Side-chain changes in a minibinder against YbeY

The target, endoribonuclease YbeY from Gammaproteobacteria: MELQYASTETGLPTYEDIYAWIDTTFNVLNRQGPRIPPRETGPHPGPNHRDSDIELTVRIVDEEEIVHLNGRYRGREGPTNVLSFPYRISDLPGVNLLGDIVVCASVVKREAGVQHKELHGHWAHMIVHGTLHLLGFDHLSEAQGAQMESLETVVLAHLGFSDPY

The starting 83-residue minibinder: QEDLEEILSEEEEVPEELKYVGAYRYRIGRRAIKKDAIKKLEEAIKKGDKEAIKKVKEKYVKDKEELLEEMLNRKAYSTDSSQ

Predicted structure:
């Protein structure tokens, strides 16, 4: 995992926090033996192993950068909390590149306050949600949304966080 | 031999469009494309196969262009608001 701090906010999660959240997501998926959906933009194998061969980037940013990315890649105005960019091309031996997760620190902080959630738990939820998108989960239908929310709740419970829904 | 040195000495530049997101992924993809090209070029040079050398160089350029196109056209996903 590569972590990039590009925000002026304080109280950001540490590398160890984010690593544990992602690692627990993989553990839950592997222990349940779920069918990990194929990525829509290309064949990525599901998680091969929970080891150093699985790579992703987490970038923590402020509103200006995420507004630009949200407009550029989703055609939407304004900020958002998290953007997930699945890597479409990876046929290299020994490399499992999942993609990038970009999280806007000020949006996460604002949402936690408005929704009366603990900030640390809301961060964990955003990282878990983004990780599931990199793994090919989506919420296009009510059934897909329920599956994804159930997985998020299970992962967060393993981490000691309350149900975010 | 000269062809091999050209590829080995090439600097891998990250396009400005990938400055915010994708630089790491682009570098890894470029490194892998370069490694594959070097391997195939060494084999073609050992055989003295000038046509294979030309084809390896053409594929190298094509693979670099395809990587960039895919990175520039990738999709992004977000939450439903305030899940």
């Amino acid at each position: 995992m590569e972590l990039q701090y590009a925000s002026t906010e304080t109280g950001l999660p540490t590398y160890e926090d984010i690593y544990a959240w992602i690692d627990t997501t993989f553990n839950v998926l592997n222990r349940q033996g779920p069918r990990i959906p194929p990525r829509e933009t290309g064949p990525h194998p599901g998680p091969n192993h929970r080891d150093s061969d699985i790579e992703l980037t987490v970038r923590i940013v402020d509103e200006e950068e995420i507004v630009h990315l949200n407009g550029r890649y989703r055609g939407r105005e304004g900020p958002t909390n998290v953007l997930s960019f699945p890597y479409r091309i990876s046929d290299l031996p020994g490399v499992n590149l999942l993609g990038d997760i970009v999280v806007c620190a000020s949006v996460v902080k604002r949402e936690a306050g408005v929704q009366h959630k603990e900030l640390h738990g809301h961060w964990a939820h955003m990282i878990v949600h983004g990780t599931l998108h990199l793994l090919g989960f989506d919420h296009l239908s009510e059934a897909q949304g329920a599956q994804m929310e159930s997985l998020e709740t299970v992962v967060l419970a393993h981490l000691g966080f309350s149900d975010p829904y | 031999q000269e062809d091999l040195e050209e590829i080995l000495s090439e600097e891998e530049e990250v396009p400005e469009e990938l400055k915010y997101v994708g630089a790491y992924r682009y570098r890894i993809g470029r490194r892998a494309i370069k490694k594959d090209a070097i391997k195939k070029l060494e084999e073609a040079i050992k055989k003295g196969d000038k046509e294979a050398i030309k084809k390896v160089k053409e594929k190298y350029v094509k693979d670099k262009e395809e990587l960039l196109e895919e990175m520039l056209n990738r999709k992004a996903y977000s939450t439903d608001s305030s899940q």

The site combined target strands bearing E55, F85, L97 and D100, a helix bearing H68, L69 and R72, the loop from Y87 to P93, and a histidine cluster of H129, H133 and H139. The binder met it with its second and third helices, the loop holding Y20 and V21, and a tail that ran along target S84 toward the histidines. All structures and binding outcomes here were computed, and none was measured. Each candidate was built on and compared with the template, the best design up to that point.

The first candidate carried L72->K, in the binder's third helix, and predicted affinity stayed about the same. Both residues hydrogen-bonded to target R72 through the backbone, which probably explains why the side chain mattered little.

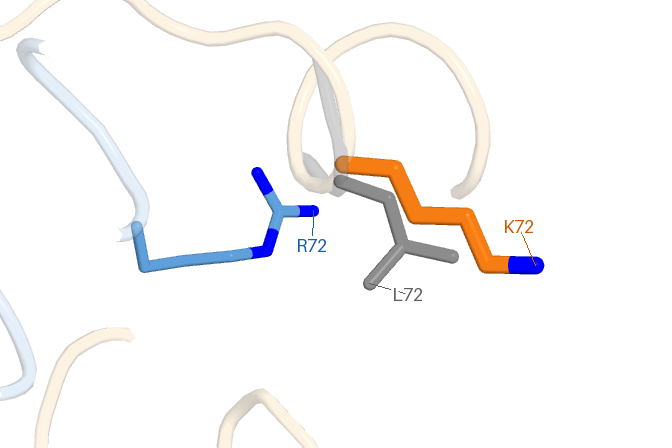
Binder L72->K beside target R72, with the old side chain in gray, the new one in orange and target residues in blue. These views use one predicted model apiece and draw its polar contacts as dashes; the discussion ignores those that don't recur across predictions.

With Y77->T in the tail, computed binding went down. The tyrosine had rested against target P86 and H133 while its backbone paired with target S84, but the threonine version could not be placed reliably. Threonine can make the same backbone bond, so the missing ring was the likelier cause.

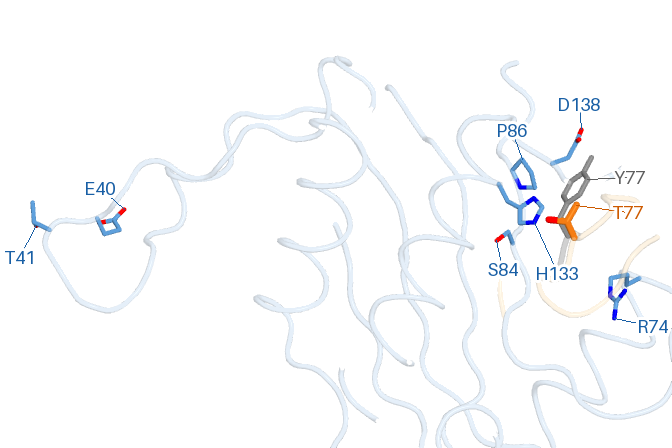
Binder Y77->T with target S84, P86 and H133.

Y20->E, in the loop before the second helix, increased predicted affinity sharply. The tyrosine had leaned on target E65 and H68. Glutamate hydrogen-bonded to H68, touched L69 and formed a salt bridge with R72, suggesting that this helix preferred an acidic partner. Binder R25 also gained a salt bridge to target E55. This candidate became the template.

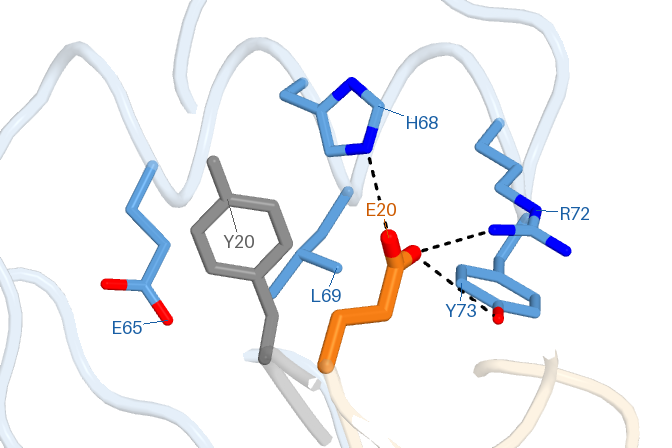
Binder Y20->E with target E65, H68, L69 and R72.

D63->L, in the third helix, made the modelled interaction much weaker. Aspartate had lain against target L92, whereas leucine only grazed D91 and P93. Binder E20 also lost its packing with target L69 and R72, so the cost may have come from disturbing the wider fit.

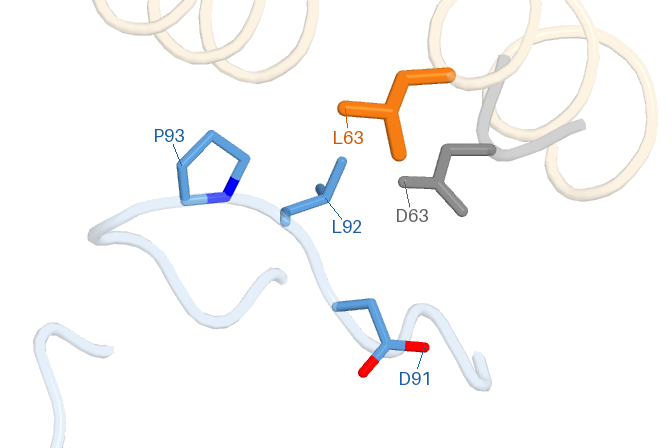
Binder D63->L with target D91, L92 and P93.

The next candidate combined V21->K, R25->K and D36->Y, and computed binding fell steeply. In the template, V21 had sat against target L69, F85 and D100, R25 had bonded to E55 and T57, and D36 had touched P93. The candidate had no dependable bound position. A charge in valine's largely hydrophobic seat was a plausible cause, but no change was tested alone.

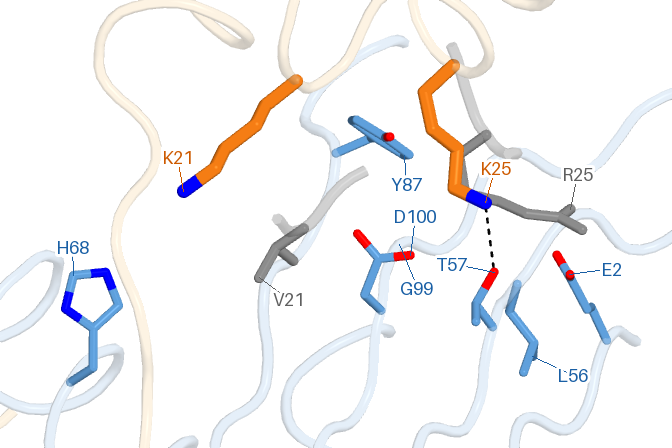
Binder R25->K and V21->K with target T57, H68, Y87 and D100.

For E66->D, in the third helix, predicted affinity decreased greatly. Glutamate had reached target L92, and with aspartate the placement of the binder became uncertain. A shorter side chain that is less suited to helices may have contributed, though that modest contact hardly explained so large a loss.

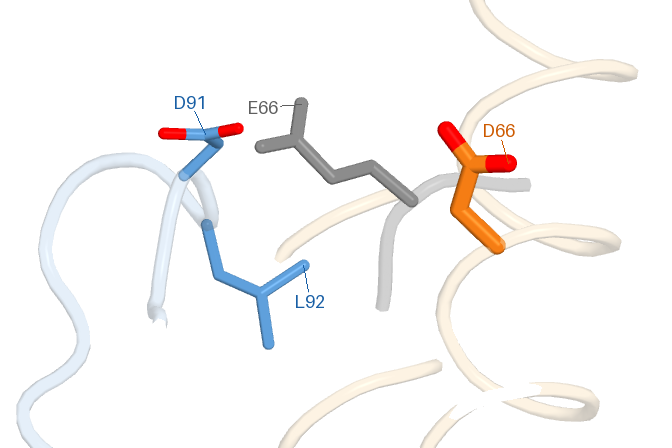
Binder E66->D with target D91 and L92.

E20->F left the modelled interaction far weaker. Phenylalanine lay against target R59, giving up the hydrogen bond to H68 and the salt bridge with R72. Like the original tyrosine, it offered a ring where a carboxylate apparently served better.

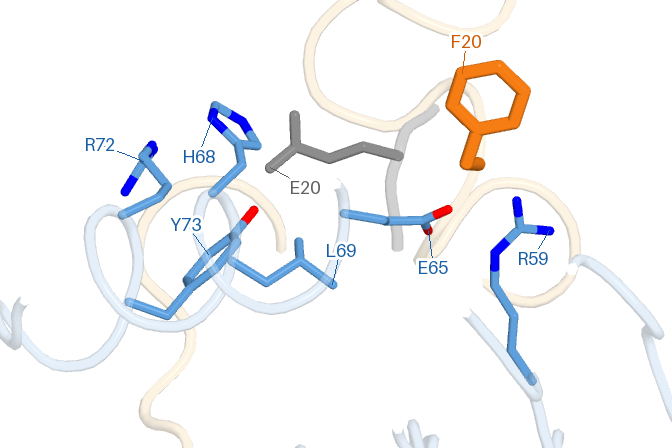
Binder E20->F with target R59, H68 and R72.

With E20->V, computed binding dropped a long way, and no trustworthy complex emerged. Valine could neither accept a hydrogen bond from target H68 nor pair with R72. Together with both aromatic residues, it pointed to polar bonding as the source of glutamate's advantage.

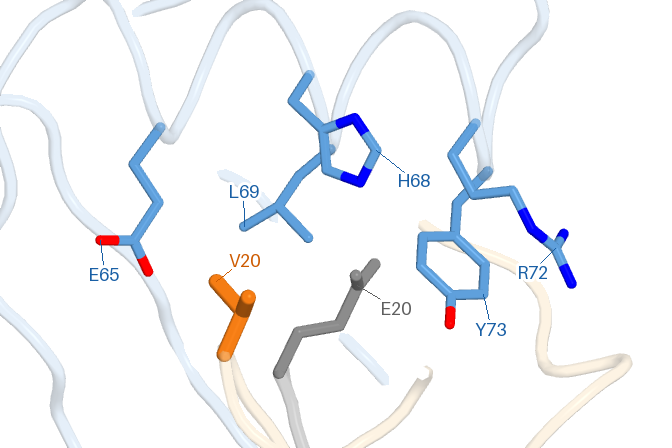
Binder E20->V with target H68, L69 and R72.

R25->L, in the second helix, increased predicted affinity. Arginine had formed a salt bridge with target E55 and a hydrogen bond with T57. Leucine gave these up but stayed against E55 and L56 and met G99 and D100, while binder Y24 gained a hydrogen bond to E55. A compact nonpolar side chain may have fitted these strands better, at a lower cost of burial. The change was carried forward into a new template.

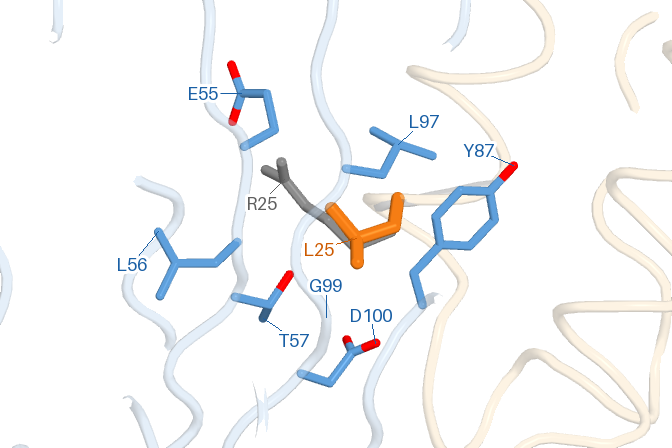
Binder R25->L with target E55, L56, T57, G99 and D100.

L8->K, in the first helix, left computed binding essentially level. Neither residue made lasting contact with the target, and a few bonds lost from the binder's tail carried no evident cost.

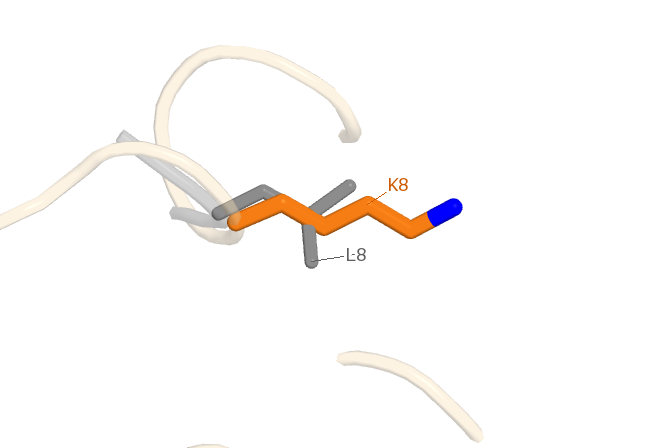
Binder L8->K, with no target residue close enough to draw.

After binder E65->Q, in the third helix, the modelled interaction was about as strong as before. Neither glutamate nor glutamine engaged the target steadily, so the charge probably had little to contribute.

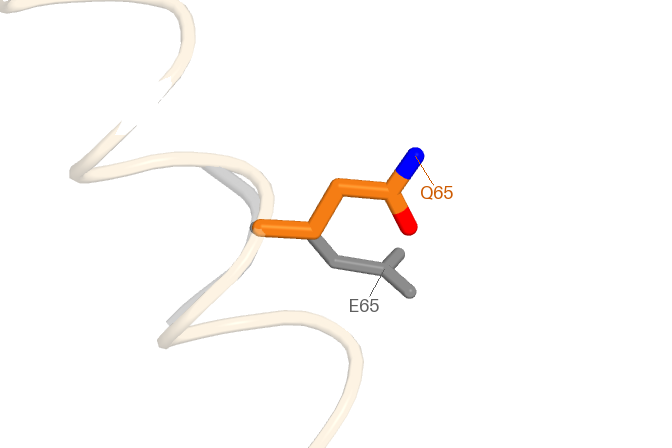
Binder E65->Q, with no target residue within drawing range.

Y24->H, R74->Q and S81->G together made no real difference to predicted affinity. In the second helix, histidine kept tyrosine's contact with target E2 but lost the hydrogen bond to E55. In the tail, glutamine replaced arginine's salt bridge to target D100 and contacts with F85 and P86 with a hydrogen bond to Y87. Position 81 stayed peripheral. The salt bridge looked dispensable, although the changes could have offset one another.

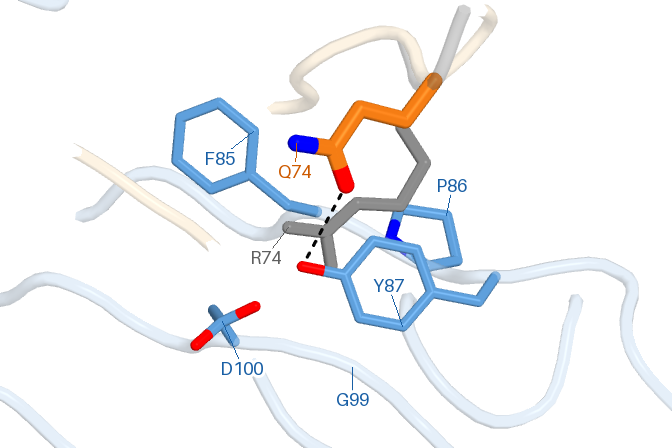
Binder R74->Q with target F85, P86, Y87 and D100.

Computed binding held steady with S78->D in the tail. Serine had hydrogen-bonded to target R74, T80 and the backbone of V82. Aspartate exchanged that network for a salt bridge with target R74, apparently an even trade.

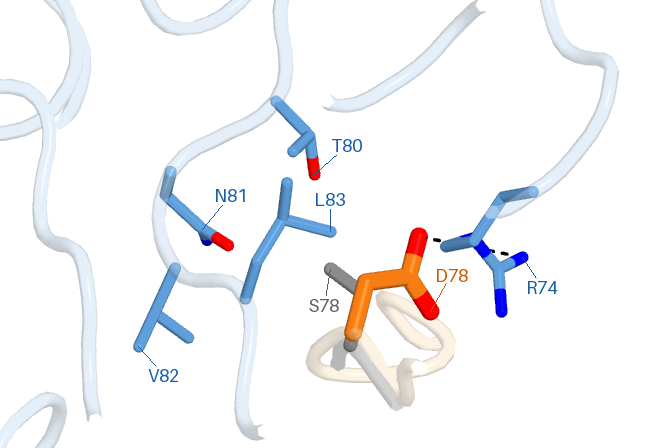
Binder S78->D with target R74, T80 and V82.

K75->S, also in the tail, left the modelled interaction largely unchanged. Both residues only brushed target S84, F85 and P86, so lysine's length and charge seemed to add little.

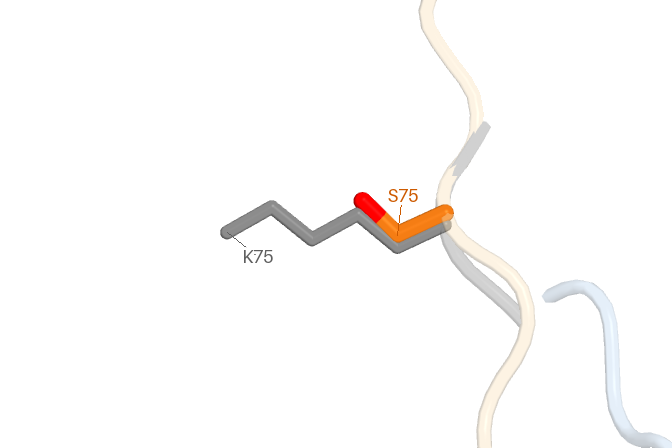
Binder K75->S, with no target residue near enough to show.

When G22->L, Y24->R and R74->D were combined, predicted affinity decreased sharply. The binder shifted on the target. Leucine lost glycine's faint contact with target D100, arginine left E2 and E55 for Q4 and the like-charged R59, and aspartate paired with R88 instead of D100. Binder E20 lost its bonds to target H68 and R72, and V21 left F85. Losing those anchors probably mattered, but the shift could not be assigned to any single change.

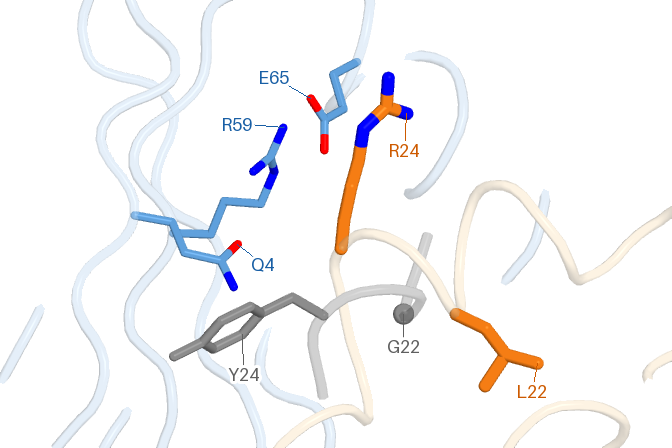
Binder Y24->R and G22->L with target Q4, R59 and E65, the old binder laid onto the new pose.

With binder E2->P, E17->Q and Y24->H, computed binding went up. Position 2, in the first helix, had no steady contact before or after, and loop position 17 only skimmed target Y73. Histidine again kept target E2 and released E55, while binder L25 gained contact with target Y87 and I28 with E55. Those gains had also appeared in the earlier Y24->H combination without benefit, so the contacts did not explain the result or single out a change. All three entered the template.

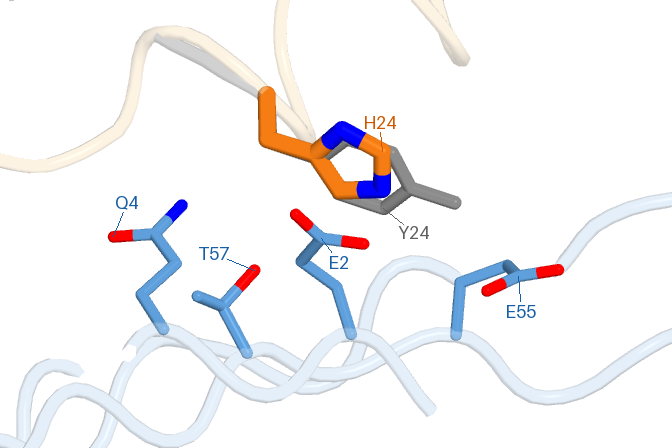
Binder Y24->H with target E2, Q4, E55 and T57.

G22->A, in the loop before the second helix, made the modelled interaction weaker. Glycine had only grazed target Y87 and D100. Alanine pressed against Y87, while binder R74 lost its hydrogen bond to that residue and L25 lost contact with target L97. Even a methyl group may have crowded this spot, consistent with the earlier combination containing leucine here.

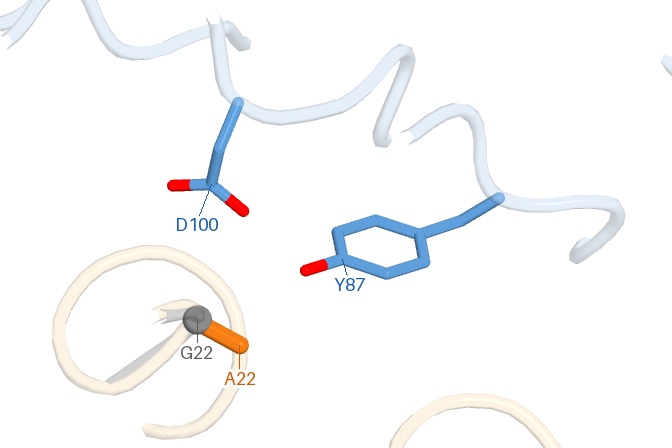
Binder G22->A with target Y87 and D100.

The best design overall carried E2->P, E17->Q, Y20->E, Y24->H and R25->L. Its predicted affinity was far above that of the start, and its interface was modelled with confidence.

Its sequence: QPDLEEILSEEEEVPEQLKEVGAHLYRIGRRAIKKDAIKKLEEAIKKGDKEAIKKVKEKYVKDKEELLEEMLNRKAYSTDSSQ

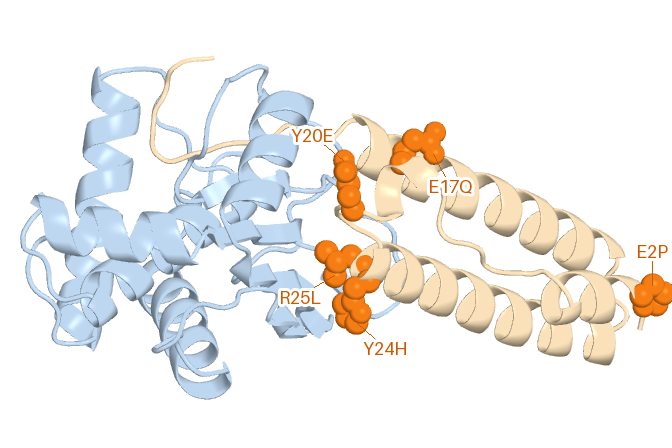
The whole final complex, with the target in pale blue, the binder in pale orange and side chains that differ from the start as orange spheres.

The predictions favored a glutamate at binder position 20, bonding to target H68 and R72, and a leucine at 25, lying against E55, L56, Y87, L97 and G99. They also favored keeping glycine at 22 and tyrosine at 77, whose ring met target P86 and H133. Binder V21 filled a mostly nonpolar seat by target L69 and F85, and T79 met N81, M126 and H129, though neither was changed alone. Position 78 accepted serine or aspartate beside target R74, and binder positions 8, 65, 72 and 75 tolerated the substitutions tried. The changes to avoid, by these predictions, were aromatic or nonpolar residues at 20, added bulk at 22, loss of the ring at 77, and D63->L or E66->D near the target's L92 loop.